The target is a DUF4286 family protein from Muribaculaceae.

Target sequence: MILVNTTFLVESGLEGEWTVWAHTVYIPTAVSAGYRHPLLMRVFSQEDNGGTTYALQIQCDGMPEASDWLDKLQPVLLDEINRRWGQHVLHFTTMMEEVERV

Starting minibinder: GLTIIAREKFPSKKELEEAAKELEENFKEMPKEIGAEGKMKAEIKKEGKTLEARIEIKDNKLLAKVLEYIFKNMPEAEILVEVPGLQ

Backbone model:
């Protein structure tokens, strides 16, 4: 199992607008393309960074499925985020492989 | 299938009519441009000062191309991706 995590750094005041878009566009797009168990989580931080950090995760069966997301579908969503919010919503993506289920 | 709904409100009916004419032409050509002939339907509706595009896709492999087309041609629209059974 490959977990694809995208971290979003959302500037203060944009949280409502951004999370609505994530729920109406980003997540339904991932589900409709067959990606499983989308999670949107707020990441707690002890430091004030002028915004809210979110982790948006999807599960893939393996590297081919994860690569299709990163190469074919996610860029369309991220490009639209960049057009809508620019530097006010920053993002980066990490792929993680499940090593052991406990 | 999958349905994408894009809604955009215009300052006036004149601006809505001009935008609708351009979008109708673009969405008529979209299936050919992205290789989706016979695999999608697009309908445009006008309601007051609001323009609504409703796009139905039979093959989810087309999703990235259709979304990209919508984002480019309706950059100010509110977009909803409808997935049956999603809550």
């Amino acid at each position: 199992m490959i977990l694809v995590n995208t971290t979003f750094l959302v500037e203060s005041g944009l949280e409502g607008e951004w999370t609505v878009w994530a729920h109406t566009v980003y997540i339904p797009t991932a589900v409709s393309a067959g990606y499983r168990h989308p999670l949107l989580m707020r990441v707690f931080s002890q430091e004030d960074n002028g915004g809210t950090t979110y982790a948006l995760q999807i599960q893939c069966d393996g590297m081919p499925e994860a690569s299709d997301w990163l190469d074919k579908l996610q860029p369309v969503l991220l490009d639209e985020i960049n057009r809508r919010w620019g530097q006010h919503v920053l993002h980066f993506t990490t792929m993680m492989e499940e090593v052991e289920r406990v | 299938g999958l349905t994408i709904i894009a809604r955009e409100k215009f300052p006036s009916k004149k601006e809505l009519e001009e935008a609708a004419k351009e979008l109708e032409e673009n969405f008529k050509e979209m299936p050919k441009e992205i290789g989706a002939e016979g695999k999608m339907k697009a309908e445009i509706k006008k309601e007051g000062k609001t323009l609504e595009a409703r796009i139905e896709i039979k093959d989810n492999k087309l999703l990235a191309k259709v979304l990209e087309y919508i984002f480019k041609n309706m950059p100010e629209a509110e977009i909803l991706v409808e997935v049956p059974g999603l809550q």

Every structure and binding outcome here is a computer prediction, not a measurement.

The binder's Leu2 rests against target Ser32, its Phe71 against Val76 and Glu80, and its Val83 against Pro28 and Val31. How do the mutations L2V, F71L and V83I together affect affinity? Predicted affinity falls sharply. The model cannot place this design reliably. Smaller side chains at 2 and 71 may fall short of the target, though no single mutation can be blamed.

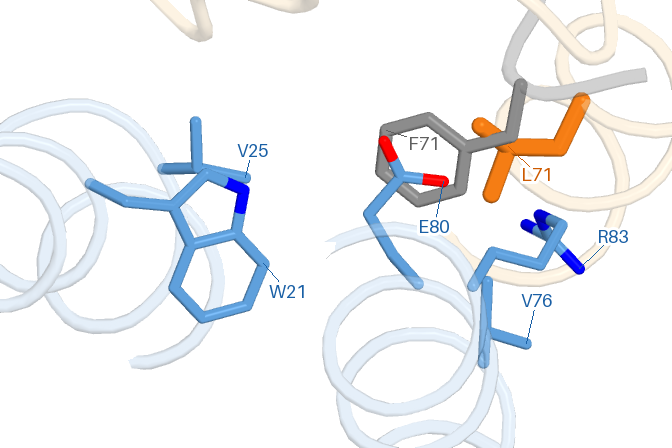
F71L near target Val76 and Glu80, with the old side chain gray, the new one orange and target residues blue. In every panel, a dashed line is a polar contact in that particular model; only those that persist from model to model count as bonds in the text.

Binder Leu80 lies against target Thr24, and Leu86 against Pro28. Do L80M and L86Y enhance binding? No, predicted binding is about the same, and the starting design remains the parent. Tyr86 spreads across target Ile27, Pro28 and Val31, while Met80 only grazes Thr24 and Val25. A gain at one position may offset a loss at the other.

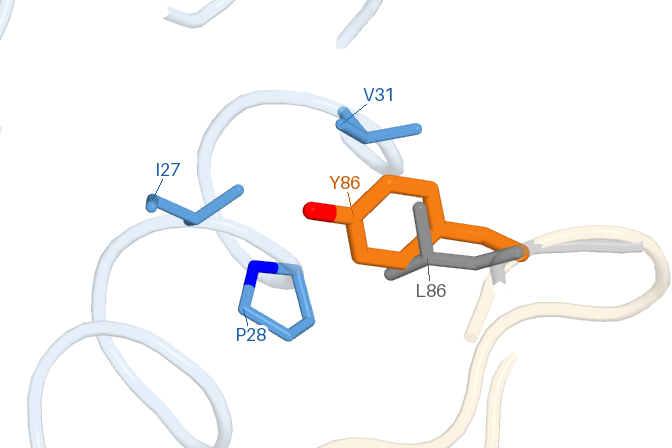
L86Y beside target Ile27, Pro28 and Val31.

Binder Ile79 touches target Val25, Leu86 touches Pro28, and Gln87 has no lasting contact. Do I79V, L86Y and Q87N reduce binding? No, they increase predicted binding, and this design becomes the parent. Val79 still reaches target Val25, Asn87 brushes Pro28, and Tyr86 again covers Ile27, Pro28 and Val31. A broad ring plausibly suits that nonpolar patch, but the three mutations share the credit.

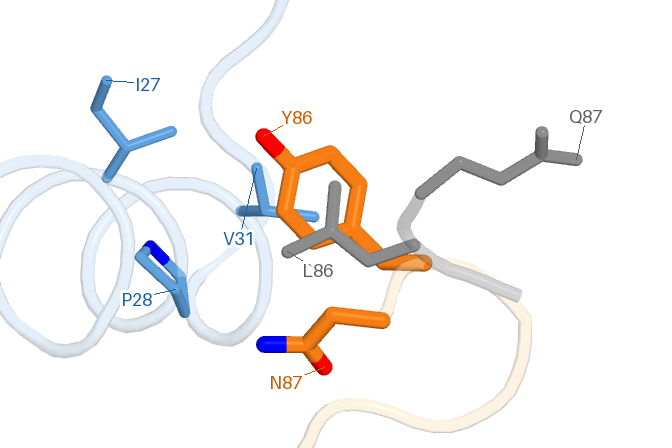
L86Y and Q87N with target Ile27, Pro28 and Val31.

With Leu80 against target Thr24 and Tyr86 over that patch, would you expect L80G and Y86A to make a better or a worse binder? A much worse one, by prediction. No dependable complex emerges. Both mutations strip away nonpolar surface, and glycine may also loosen the binder strand that runs along the target.

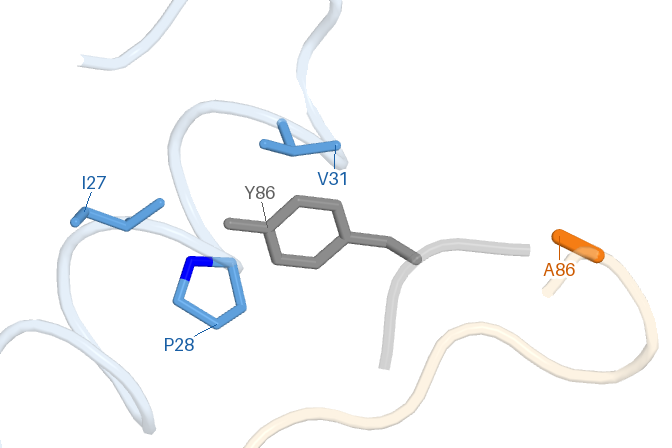
Y86A laid onto the parent's pose, near target Ile27, Pro28 and Val31.

Binder Leu67 began against target Thr29, and Val79 touches Val25. Val81 meets target Val25 and Pro28 and makes a backbone-to-backbone hydrogen bond with Thr24. What do L67N, V79D and V81M do to affinity? Computed affinity drops steeply. The binding arrangement becomes uncertain, perhaps because burying an amide and a charge among nonpolar groups is costly, or because methionine crowds the strand.

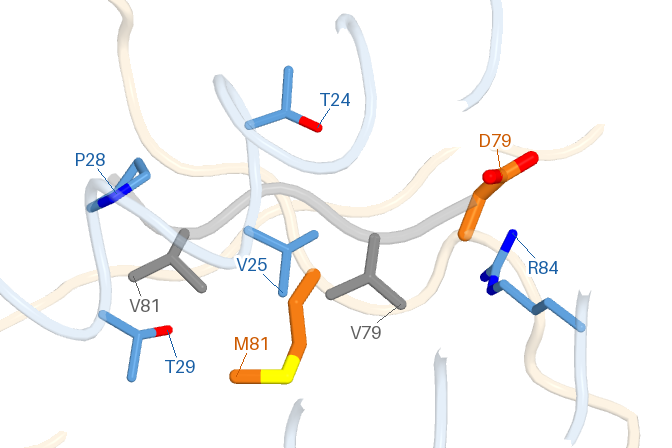
V81M and V79D on the parent's pose, with target Thr24, Val25 and Pro28.

Binder Asn60 hydrogen-bonds to the backbone of target Ser32, Glu76 skims Arg83, and Glu78 holds no regular contact. Is binding enhanced by N60L, E76L and E78Y? No, it is predicted to be greatly reduced. Leu60, Leu76 and Tyr78 merely graze target Ser32, Arg84 and Thr24, respectively, and binder Pro75 loses its backbone hydrogen bond to Arg83. Leucine's side chain cannot replace asparagine's hydrogen bond, so trading polar links for glancing contacts probably hurts.

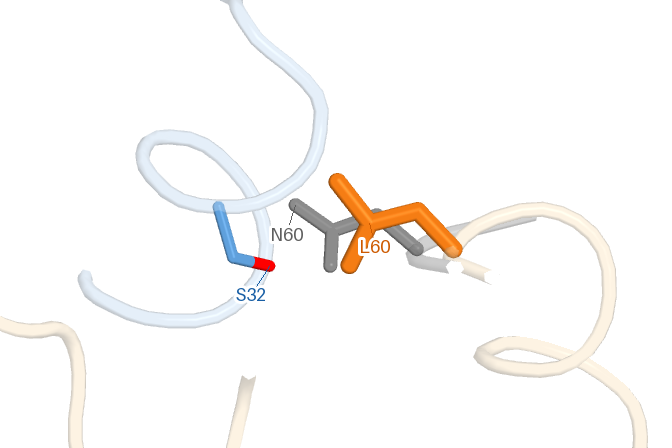
N60L next to target Ser32.

Return to Leu80, on target Thr24, and Tyr86, on Ile27, Pro28 and Val31. Do L80F and Y86I weaken binding? Yes, the model expects weaker binding. Phe80 keeps the Thr24 contact, but Ile86 no longer holds the target. Binder Asn60, Leu63 and Ala64 gain contacts with target Ala33, Ser32 and Leu73, respectively, which apparently do not make up for the uncovered patch.

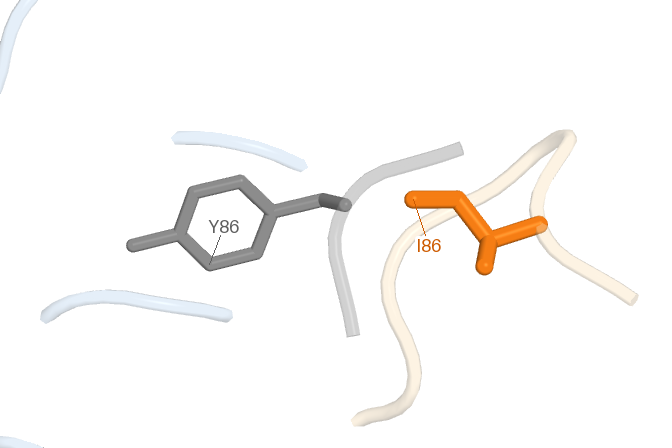
Y86I, with the parent laid onto the new pose and no target residue near enough to draw.

Binder Leu23 sits in the first helix, off the interface, while Glu68 in the second leans on target Val76. Is the binder better or worse with L23T and E68K? Better, in the prediction, and this design becomes the parent. Thr23 stays clear of the target and Lys68 only brushes Val76, but binder Val79 gains a backbone hydrogen bond to Thr24. Lysine might suit the nearby acidic target residues Asp79 and Glu80, though no salt bridge appears and neither mutation is tested alone.

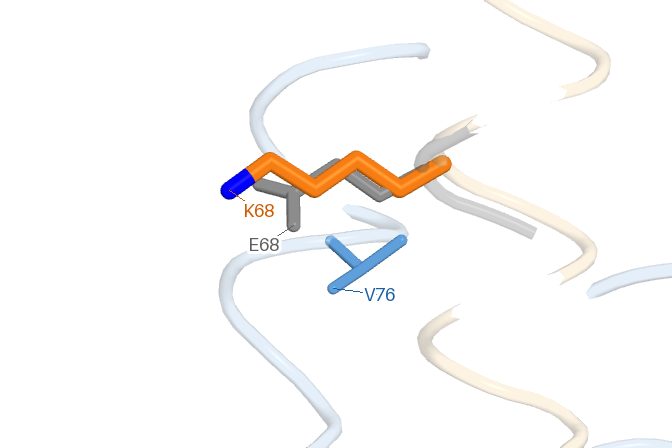
E68K beside target Val76.

Binder Ile4 and Glu25 have no stable contact with the target, while Leu80 meets Thr24. How does affinity respond to I4V, E25K and L80H? There is no discernible predicted effect, so the parent stays. His80 still lies against target Thr24, although binder Leu2 loses Ser32 and Val79 loses its hydrogen bond. The contacts do not explain why those losses cost so little.

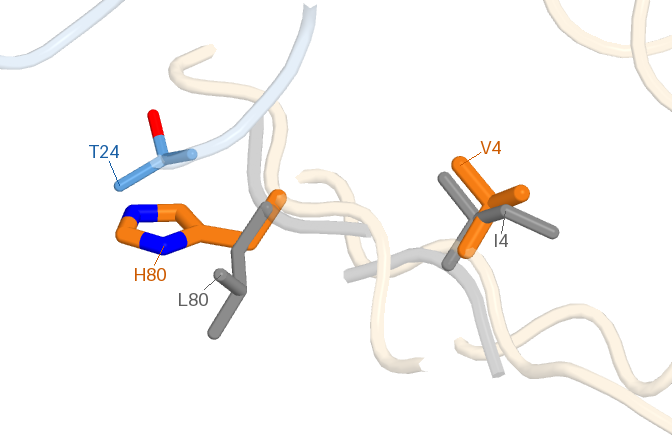
L80H and I4V, with target Thr24.

Binder Leu63 sits against target Thr29, Phe71 against Val76 and Glu80, and Tyr86 over the Pro28 patch. Do L63W, F71L and Y86R improve binding? No, modelled binding is far weaker. The design finds no trustworthy position on the target. Tryptophan may be too bulky, leucine too small, and arginine too polar for the surfaces they inherit.

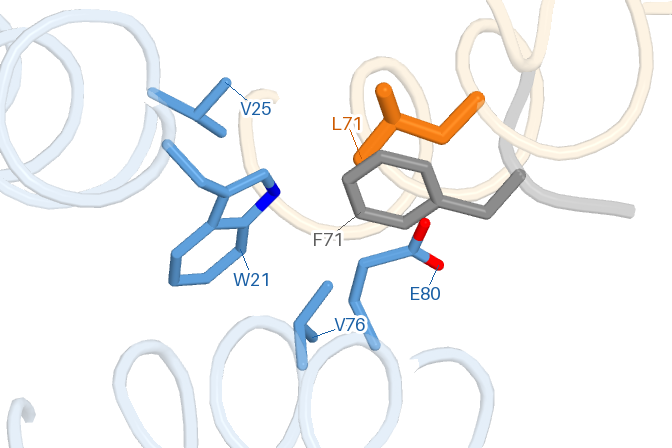
F71L near target Trp21, Val25, Val76 and Glu80.

Neither Ile70 in the binder's second helix nor Glu78 in its last strand keeps a contact with the target. Do I70V and E78D reduce binding? No, predicted binding holds, and the parent is unchanged. The new residues also stay out of contact. Each is a little smaller with the same chemistry, which probably leaves the interface undisturbed.

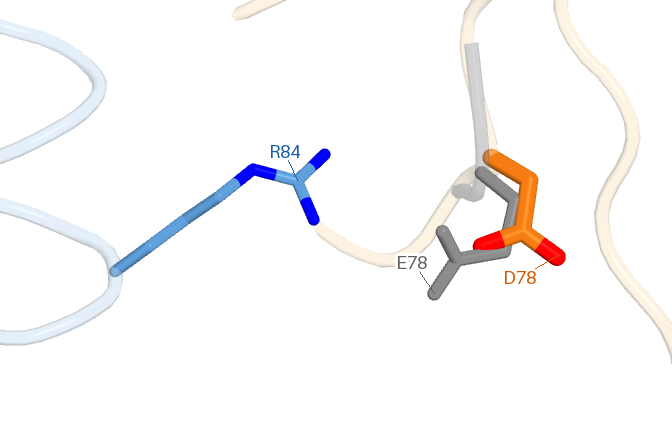
E78D with target Arg84.

Along that helix, Leu63 meets target Thr29, Lys68 skims Val76, and Phe71 covers Val76 and Glu80. Would you call the design with L63Q, K68M and F71H better or worse? Much worse, as computed. Its placement is unreliable. Glutamine and histidine make a nonpolar helix face more polar, which could undermine packing, and methionine removes a possibly useful charge.

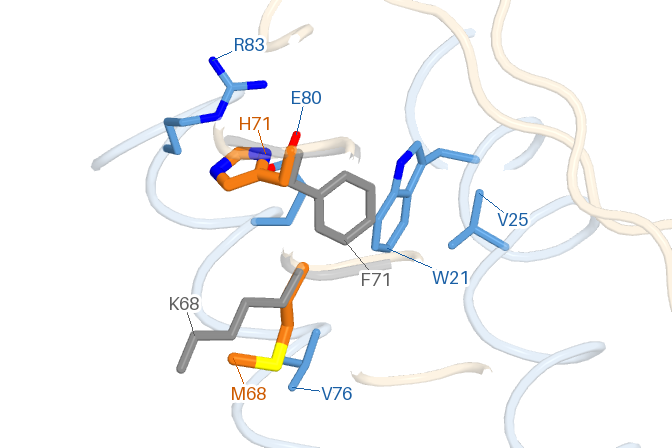
F71H and K68M on the parent's pose, near target Val76 and Glu80.

Binder Lys68 has only that light touch on target Val76, and Glu78 has no persistent partner. What effect do K68Y and E78V have on affinity? Predicted affinity decreases greatly. No credible complex forms, and the parent's sparse contacts here do not explain why. Both mutations remove a charge, so longer-range electrostatics could be involved.

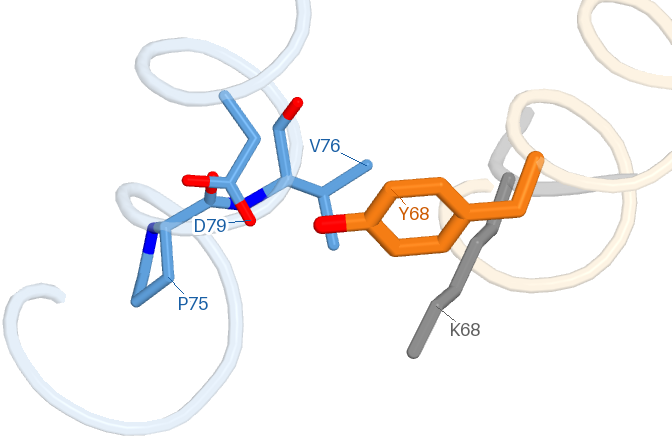
K68Y on the parent's pose, beside target Pro75, Val76 and Asp79.

Consider again Leu63 on target Thr29, Phe71 on Val76 and Glu80, and Tyr86 on the Pro28 patch. Do L63V, F71M and Y86F strengthen binding? No, expected binding falls a long way. The model cannot settle on an arrangement. All three replacements are hydrophobic, which suggests that shape, or perhaps tyrosine's hydroxyl, matters too.

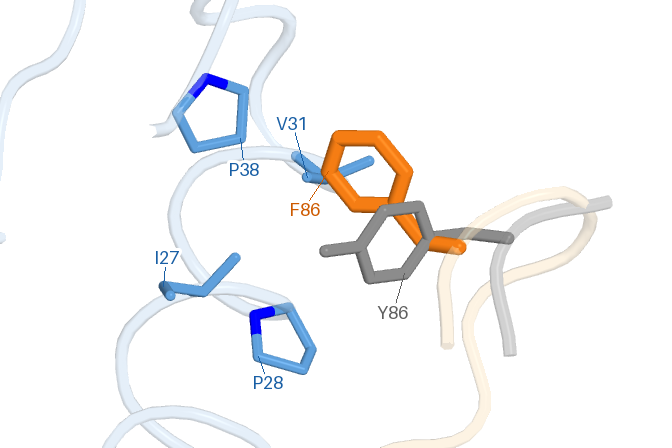
Y86F on the parent's pose, with target Ile27, Pro28 and Val31.

Binder Lys49 lies in a loop off the interface, and Leu80 touches target Thr24. Do K49L and L80H lower binding? Yes, predicted binding declines. Leu49 makes no contact, His80 keeps target Thr24, and binder Val79 loses its hydrogen bond. The earlier His80 design lost that bond too yet held level, so the accompanying mutations probably account for the difference.

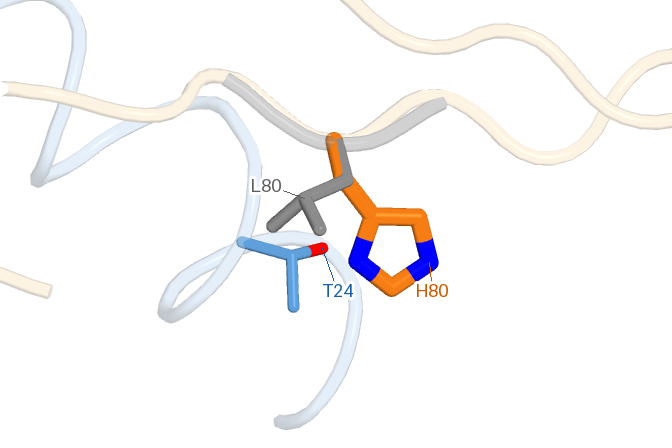
L80H against target Thr24.

Binder Leu2 rests on target Ser32, Leu67 lightly meets Thr29, Val76 and Leu77, and Glu76 brushes Arg83. Do L2M, L67K and E76D give a better or a worse binder? The prediction is a far worse one. No convincing complex is found. Lys67 is a plausible culprit, since it would put a charge among largely nonpolar neighbors.

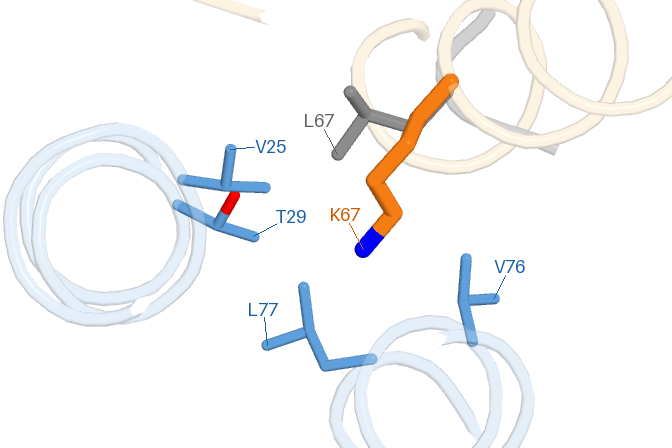
L67K on the parent's pose, among target Val25, Thr29, Val76 and Leu77.

With Leu67 in that same spot, Glu78 out of contact and Tyr86 on the Pro28 patch, where do L67V, E78K and Y86R take affinity? Steeply down, according to the model. The binder's position is again unresolved. Valine shortens a side chain that already hardly reaches, lysine reverses a charge near target Arg84, and arginine brings charge to a nonpolar patch. Any of these could contribute.

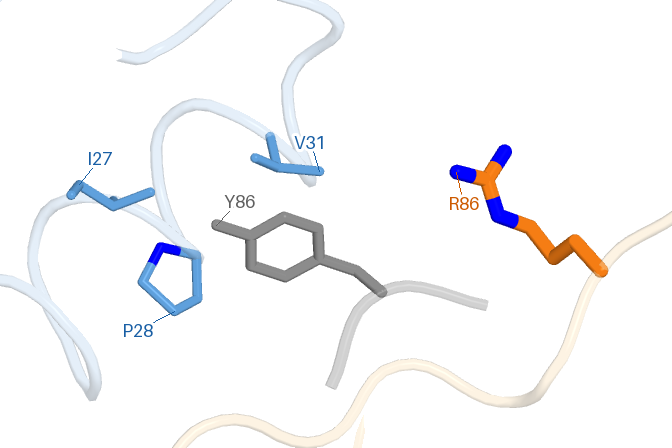
Y86R on the parent's pose, over target Ile27, Pro28 and Val31.

Binder Asn60 hydrogen-bonds to the backbone of target Ser32, and Val83 nestles against Pro28 and Ser32. Do N60K and V83E enhance binding? No, they greatly reduce predicted binding. Lys60 touches target Ala33 and bonds to its backbone instead, and binder Ala64 gains Leu73. But Glu83 only skims Pro28 and Ser32, and binder Val79 loses its bond to Thr24. A carboxylate is probably a poor substitute for valine against proline.

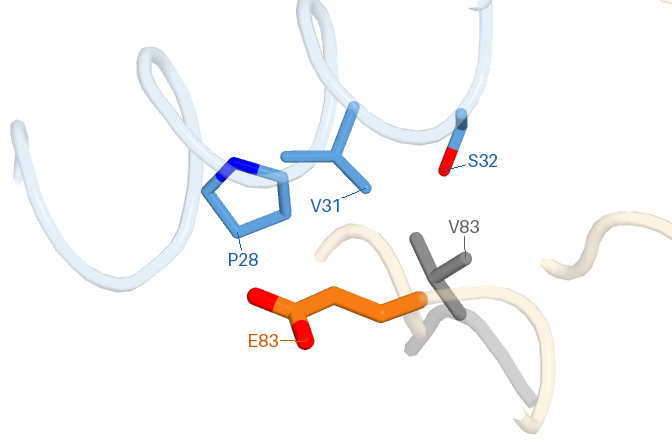
V83E near target Pro28, Val31 and Ser32.

The best design overall carries L23T, E68K, I79V, L86Y and Q87N. It is predicted to bind far better than the starting design, with a confidently modelled interface.

Final sequence: GLTIIAREKFPSKKELEEAAKETEENFKEMPKEIGAEGKMKAEIKKEGKTLEARIEIKDNKLLAKVLKYIFKNMPEAEVLVEVPGYN

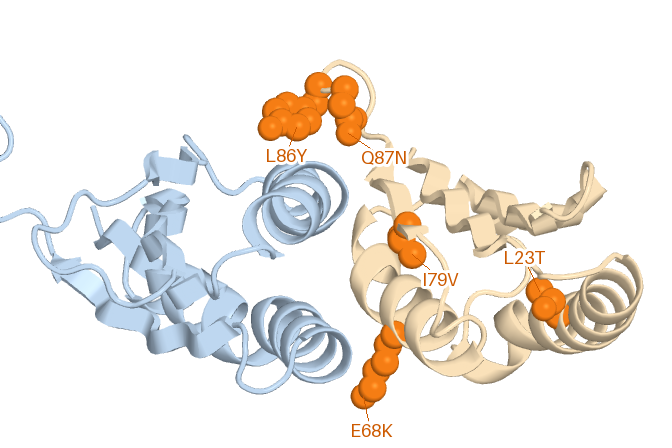
The final complex, with the target pale blue, the binder pale orange and the mutated side chains as orange spheres.

What, then, does this target want? The predictions favor a binder strand along the target helix from Thr24 to Ser32, with backbone hydrogen bonds from binder Val79 and Val81 to Thr24. They favor compact nonpolar side chains at binder positions 79, 81 and 83 against target Val25 and Pro28, and tyrosine at 86 over Ile27, Pro28 and Val31. Binder position 80 is more forgiving, though nothing tried clearly beats leucine.

Elsewhere they favor binder Leu2 and a hydrogen-bonding Asn60 at target Ser32, Leu63 at Thr29, Phe71 across Val76 and Glu80, and a loop whose Pro75 and Ala77 backbones bond to Arg83 and Arg84. Binder Leu67, Lys68 and an acidic residue at 78 seem worth keeping despite little direct contact. Since the mutations always came in groups, these preferences are inferences. The predictions argue against shrinking the main hydrophobic anchors, putting polar or charged groups on nonpolar patches, and giving up hydrogen bonds for glancing contacts.